# Tuning a nanobody against a cotton retrotransposon protein

The target was a Retrotransposon Copia-like N-terminal domain-containing protein from Gossypium stocksii, or possibly one domain of it.

Target sequence: MTVKLDEKSFFQWQQHVRLIVEGSKLLGFLDGTLPTPSRFVAAPDGTLTSNPDASMFVQQDKLLVSWLLSTISTSLLSCFTIAKTAYDVWTIVNWLFAASTSTKVSRVRHELHSVQKGEVSV

Starting binder, a 125-residue nanobody (VHH): QVQLVESGGGVVQPGRSLRLSCAASGSTSGIQIMGWYRQAPGKQRELVASILIRSGSTNYADSVKGRFTISRDNSKNTMYLQMNSLKPEDTAVYYCYAFALDYYSDGSLDMENYWGQGTQVTVSS

Backbone model:
């Protein structure tokens, strides 16, 4: 069971996600340190073939995205429609809550509060 | 530190086009999101367009979809906003924006918002 991300749980959520992905050796998907494998590799005869490492990478990333999104409160999910990777989800979360870690950018927090109510069409 | 410099603003007639540029310099390796905000007189600053640096995914305000296009030249750390079919409602100061994440060895991270000085766009007959 994971902490759900909302305006009050960001630090707890961030800590929990980090611990899970570190324990699963998946942190490189979040922080971008795991390089994306080439889609193709040269076969011994010089022809290009699909790289199974790229397929594995995409599969693992999609599972991580699915899990991350399941930990995010419904009121915030509209902020992640452009996210394609776990890296994207992680980046957007940290961007949305940057003001809550400092006194900057109160406008983003205001928009989150106005959307999180069940009154918006989500 | 990151410095953002906008250019390309000006006065144009309705229906015309402008292209804004934003050059990023300094410690740019941590930049994860770039985008454009605008602020009309007496209004709050609003997001116009953004691009996720790694994936290239773009997002637009509803008021500019189909008319504006954000793009990047990765080799030059330059972002563009192509603004077509300009309307008087697009009159504002346009700000280049960047969001950066920096990681420390203990897994903690630092988050920074960077803003350009702004470039005026005026759409009037």
């Amino acid at each position: 069971m994971t902490v759900k991300l909302d305006e009050k749980s960001f630090f707890q959520w961030q800590q929990h996600v980090r611990l899970i992905v570190e324990g699963s050796k998946l942190l490189g998907f979040l922080d971008g340190t795991l390089p994306t494998p080439s889609r193709f590799v040269a076969a011994p005869d010089g022809t290009l073939t699909s790289n199974p490492d790229a397929s594995m990478f995409v599969q693992q990333d999609k599972l991580l995205v699915s899990w991350l999104l399941s930990t995010i409160s419904t009121s915030l999910l509209s902020c992640f429609t452009i996210a394609k990777t776990a890296y994207d989800v992680w980046t957007i979360v940290n961007w949305l809550f940057a003001a809550s870690t400092s006194t900057k950018v109160s406008r983003v927090r205001h928009e989150l509060h106005s959307v999180q109510k069940g009154e918006v069409s989500v | 530190q990151v410095q953002l410099v906008e250019s390309g603003g000006g006065v144009v007639q309705p229906g015309r086009s402008l292209r804004l540029s934003c050059a990023a310099s300094g410690s740019t390796s941590g930049i994860q999101i770039m985008g454009w905000y605008r602020q009309a007189p007496g209004k709050q600053r609003e997001l116009v367009a953004s691009i996720l640096i790694r994936s290239g995914s773009t997002n637009y305000a509803d008021s500019v979809k189909g008319r504006f296009t954000i793009s990047r030249d990765n080799s030059k750390n330059t972002m563009y906003l192509q603004m077509n079919s300009l309307k008087p409602e697009d009159t504002a100061v346009y700000y280049c924006y960047a969001f950066a994440l920096d990681y420390y060895s203990d897994g903690s991270l630092d988050m920074e918002n960077y803003w350009g000085q702004g470039t005026q766009v005026t759409v009037s007959s």

The site centered on a target helix carrying Tyr87, Asp88, Trp90, Thr91, Asn94, Trp95 and Ala98, flanked by loops around Gly32 and Ile82. The binder met it with its three recognition loops, CDR1 to CDR3. Numbering is sequential along each chain and follows no antibody scheme. Nothing was measured in a lab: every structure and outcome was a computed prediction. Each mutant was built from and compared with the reference, the best design up to that point.

1. The first mutant combined N59W and N113G. Binder Asn59 (CDR2) had rested against target Ile82, while Asn113 (CDR3) grazed target Trp95 and Ala98. With both mutations included, the binder was predicted to fall far short of the reference. No reliable binding pose emerged. Tryptophan may have been too bulky or glycine too flexible, and both were dropped.

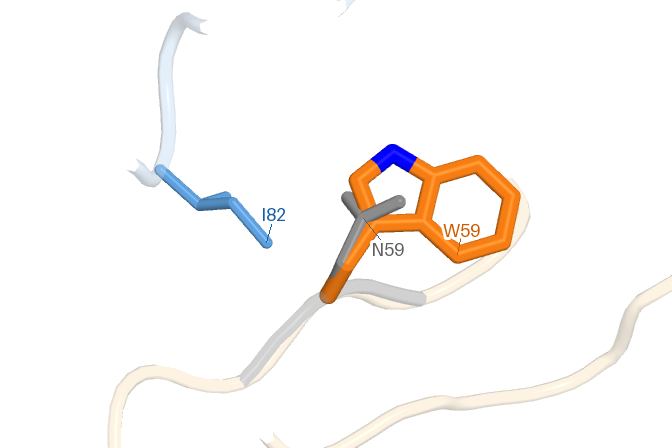
N59W on the earlier pose near target Ile82, with the old side chain gray, the new one orange and the target blue. Throughout, dashed lines are the polar contacts of just the one model drawn; the text goes by what most predictions agree on, which may be fewer bonds.

2. G107R put a long, charged side chain at binder Gly107 (CDR3), which had brushed target Arg18. The computed verdict on binding was neutral. Arg107 made a backbone hydrogen bond with Arg18, a gain perhaps offset by bringing like charges together. The reference stood.

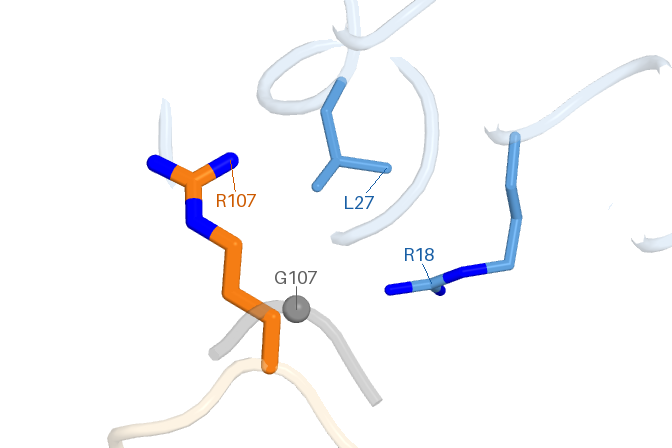
G107R near target Arg18 and Leu27, with the old binder laid onto the new pose.

3. R54L replaced binder Arg54 (CDR2), which had lain against target Gly32 and Tyr87 and hydrogen-bonded to Thr36 and the backbone of Gly32 and Leu34. Introducing it sharply decreased predicted affinity. The mutant could not be placed with confidence and was discarded. Leucine's side chain cannot donate hydrogen bonds, so an anchor on the target loop was probably lost.

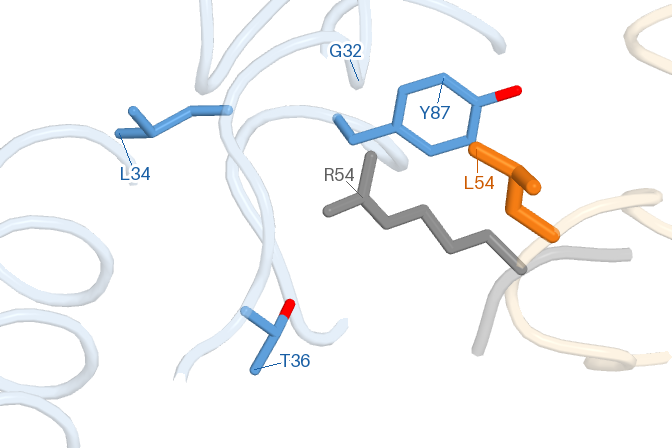
R54L beside target Gly32, Leu34, Thr36 and Tyr87.

4. Y103R changed binder Tyr103 (CDR3), which had contacted target Asp31 and hydrogen-bonded to Trp90. Incorporating it greatly reduced modelled affinity, so it was not kept. The pose became uncertain. Although arginine could in principle pair with Asp31, this spot seemed to prefer an aromatic ring.

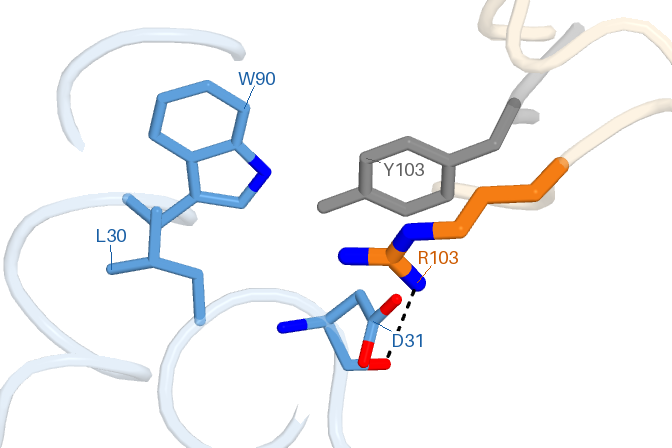
Y103R beside target Leu30, Asp31 and Trp90.

5. R54Y and F99L altered both binder Arg54, on the target's Gly32 loop, and binder Phe99 (CDR3), which had covered target Asn94, Trp95 and Ala98. Predicted binding deteriorated severely. No dependable pose remained, and the pair was dropped. Losing arginine could have sufficed, as with R54L, so the cost of F99L stayed unknown.

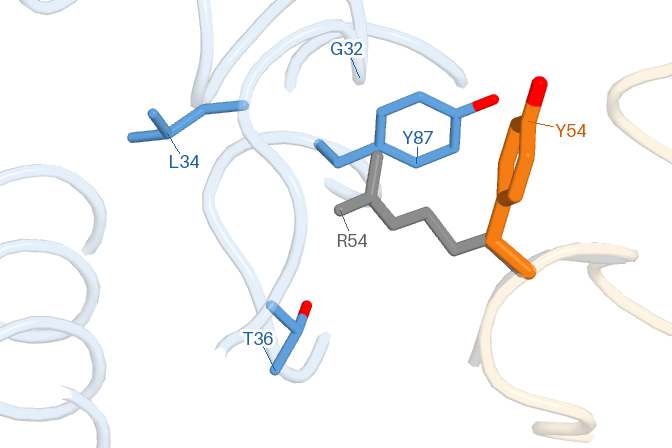
R54Y on the earlier pose, with target Gly32, Leu34, Thr36 and Tyr87.

6. G107D and L109N changed two lightly engaged CDR3 residues: Gly107, near target Arg18, and Leu109, near target Gln14, Trp90 and Asn94. Carrying both, the binder was expected to underperform the reference. Asp107 found no steady partner, Asn109 only grazed Gln14, and the pose shifted, with binder Gln32 no longer packing against target Tyr87. That rearrangement may explain the decline, and neither mutation was kept.

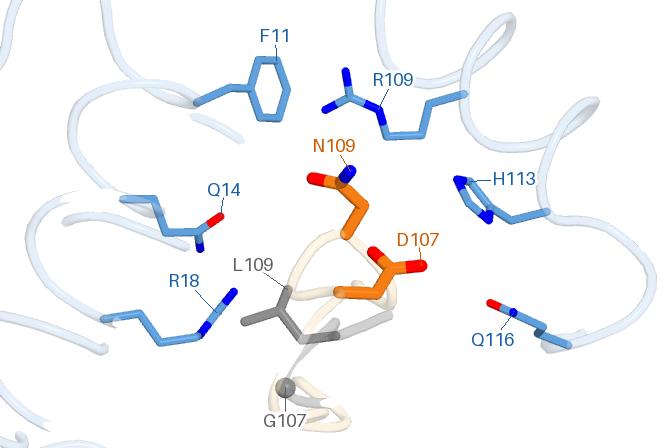
L109N and G107D with target Phe11, Gln14 and Arg18, the old binder laid onto the new pose.

7. M111N shortened binder Met111 (CDR3), which had leaned on target Asn94 and Ala98. Here the computed binding verdict was favorable. The pose shifted, and Asn111 packed against Ala98 alone. A smaller polar side chain may have let the loop settle better, though the contacts showed no clear cause. This mutant became the reference.

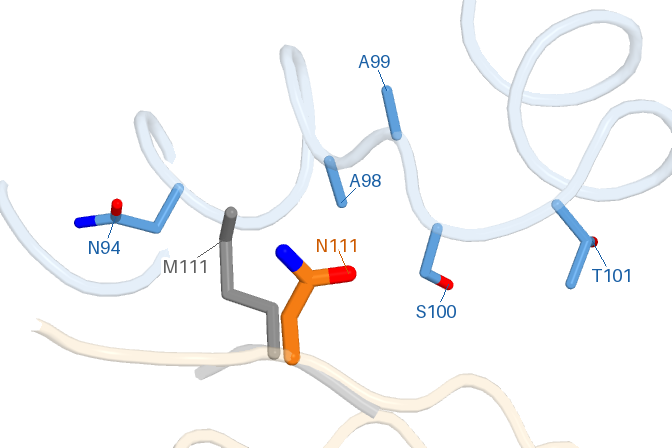
M111N beside target Asn94, Ala98, Ala99, Ser100 and Thr101.

8. S57A came with L109I. Binder Ser57 (CDR2) had sat against target Ile82 and hydrogen-bonded to its backbone, while Leu109 skimmed target Gln14, Arg18, Trp90 and Asn94. Introducing the pair left predicted affinity about the same. In a shifted pose, Ala57 only brushed target Ile82 and Lys84, but Ile109 settled against Trp90 and binder Arg54 regained a hydrogen bond to target Thr36. Gains and losses may have cancelled, and the reference stood.

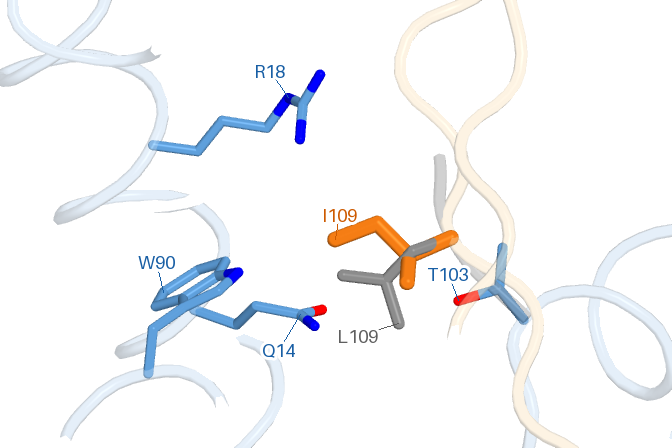
L109I near target Gln14, Arg18, Trp90 and Thr103, with the old binder laid onto the new pose.

9. F99K and N113K put lysines in CDR3, where Phe99 had covered target Asn94, Trp95 and Ala98, and Asn113 had grazed target Ala98 and Lys104. Incorporating them cut predicted affinity steeply. No trustworthy pose was found, and both were discarded. Placing a charge on a largely nonpolar patch was a likely cause, though repulsion between binder Lys113 and target Lys104 was also possible.

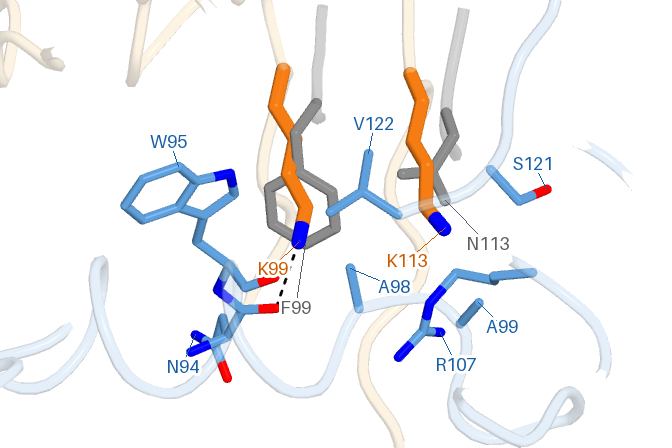
F99K and N113K with target residues including Asn94, Trp95, Ala98 and Arg107.

10. Q32A trimmed binder Gln32 (CDR1), which had lain against target Tyr87 and Thr91 and hydrogen-bonded to the latter. Predicted binding improved. Ala32 made only faint contact with those residues, but binder Leu101 now packed against Thr91. Closer nonpolar packing may have been worth more than the hydrogen bond. Q32A joined M111N in the reference.

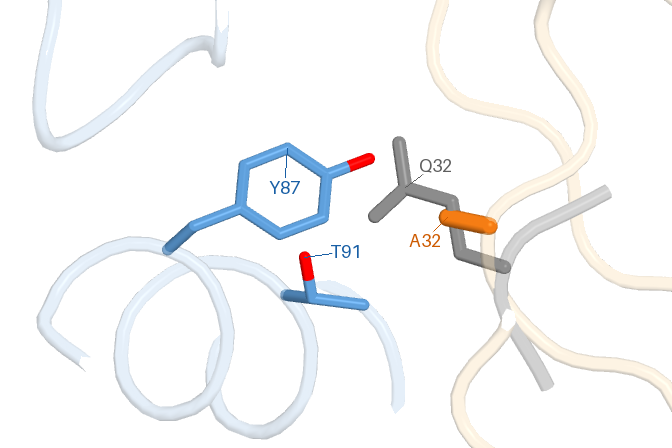
Q32A beside target Tyr87 and Thr91.

11. L52R was paired with L109F. Binder Leu52 (CDR2) had nestled among target Ile82, Asp88 and Ile92, while Leu109 lightly touched target Gln14, Trp90 and Asn94. With these included, the binder was predicted to trail the reference by a wide margin. It had no reliable pose and was dropped. Arginine probably fitted poorly between the isoleucines, even with Asp88 nearby, but phenylalanine may have contributed.

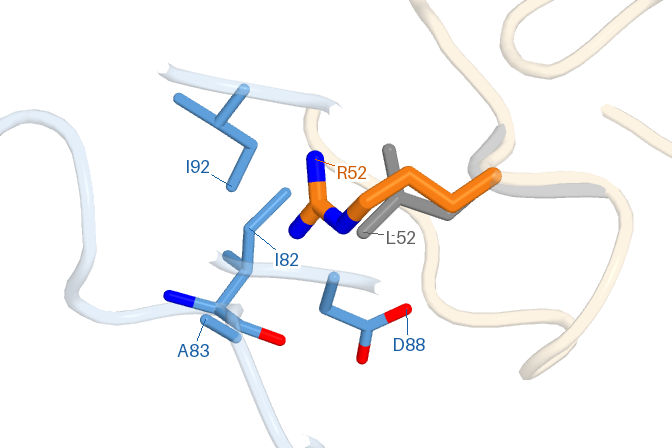
L52R on the earlier pose, with target Ile82, Ala83, Asp88 and Ile92.

12. L101G removed the side chain of binder Leu101 (CDR3), which had rested on target Thr91 and Asn94. The modelled verdict on binding was unfavorable. Gly101 held no steady contact and the pose moved, suggesting lost packing or a looser loop. The reference kept its leucine.

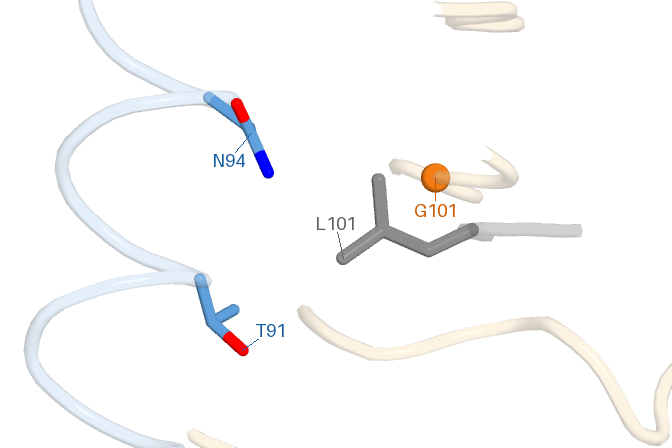
L101G beside target Thr91 and Asn94.

13. L101I and L109Q replaced binder Leu101, on target Thr91 and Asn94, and binder Leu109, loosely against target Gln14, Trp90 and Asn94. Introducing them increased predicted affinity. In a shifted pose, Ile101 stayed against Thr91 and Gln109 hydrogen-bonded to Asn94. Adding a polar bond while retaining nonpolar packing plausibly helped, although neither mutation was tested alone. Both entered the reference.

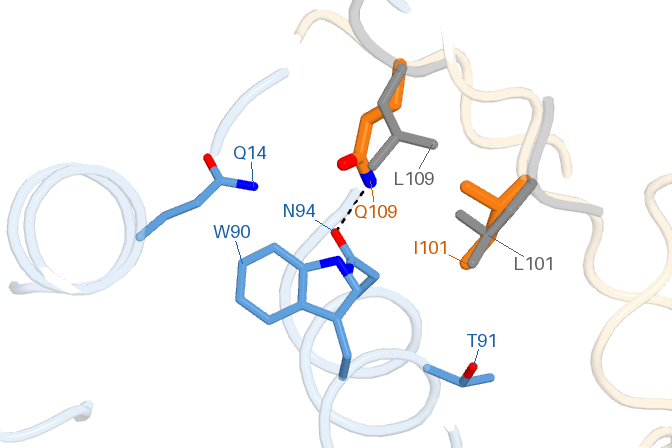
L109Q and L101I with target Gln14, Trp90, Thr91 and Asn94, the old binder laid onto the new pose.

14. D110P placed proline at binder Asp110 (CDR3), which had no lasting target contact. Incorporating it strongly reduced computed affinity, so it was discarded. Pro110 also lacked a steady partner, but the pose changed. Binder Leu52, Gln109 and Asn111 lost their respective interactions with target Ile92, Asn94 and Ala98, while binder Ala32, Leu47 and Asn59 gained packing against target Thr91, Glu111 and Val115. Proline's restricted backbone probably distorted the loop.

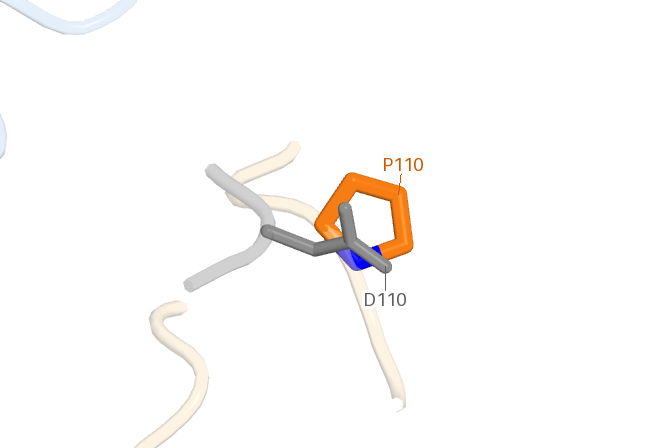
D110P with the old binder laid onto the new pose and no target residue close enough to draw.

15. A32S added a hydroxyl to binder Ala32, which had grazed target Tyr87 and Thr91. Predicted binding deteriorated, and alanine stayed. Ser32 touched the same residues just as lightly. Binder Asn111 gained packing and a hydrogen bond with target Asn94, while binder Tyr103 lost its packing against target Trp90. These mixed changes gave no clear explanation, though both polar residues tried at position 32 fared worse than alanine.

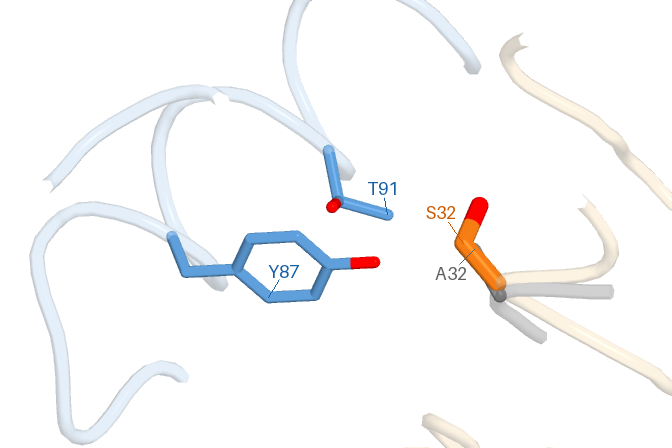
A32S beside target Tyr87 and Thr91.

The best design was mutant 13, carrying Q32A, L101I, L109Q and M111N. It was predicted to bind far better than the starting nanobody, with moderate confidence in the modelled interface.

Final sequence: QVQLVESGGGVVQPGRSLRLSCAASGSTSGIAIMGWYRQAPGKQRELVASILIRSGSTNYADSVKGRFTISRDNSKNTMYLQMNSLKPEDTAVYYCYAFAIDYYSDGSQDNENYWGQGTQVTVSS

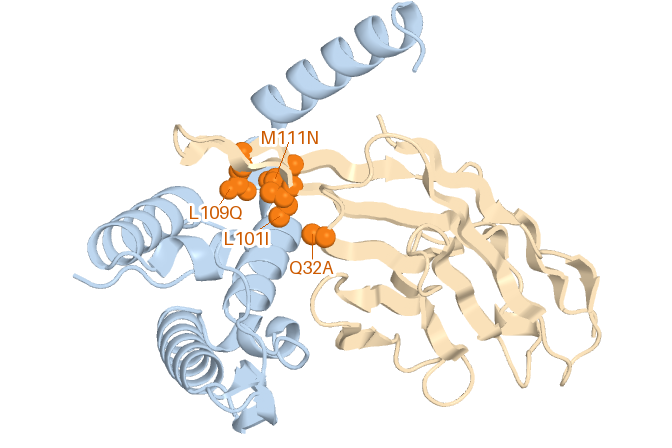
The final complex, with the target pale blue, the binder pale orange and side chains that differ from the start as orange spheres.

The predictions favored a binder that covered the target helix with nonpolar and aromatic side chains. Binder Ile33, Tyr97, Phe99 and framework Leu47 gathered around target Trp95, while binder Leu52 met target Ile82 and Ile92, and binder Tyr103 met target Asp31 and Trp90. Polar contacts completed the interface: binder Arg54 hydrogen-bonded to the target's Gly32 backbone, Ser55 to its Asp88 and Ser57 to its Ile82 backbone, though the last appeared replaceable alongside L109I.

The predictions also favored alanine at binder position 32, asparagine at 111, and isoleucine at 101 together with glutamine at 109. They argued against leucine at 54, arginine at 103, glycine at 101, serine at 32 and proline at 110. Positive charges at 52 or 99 and tryptophan at 59 also looked unfavorable, but that evidence came only from double mutants.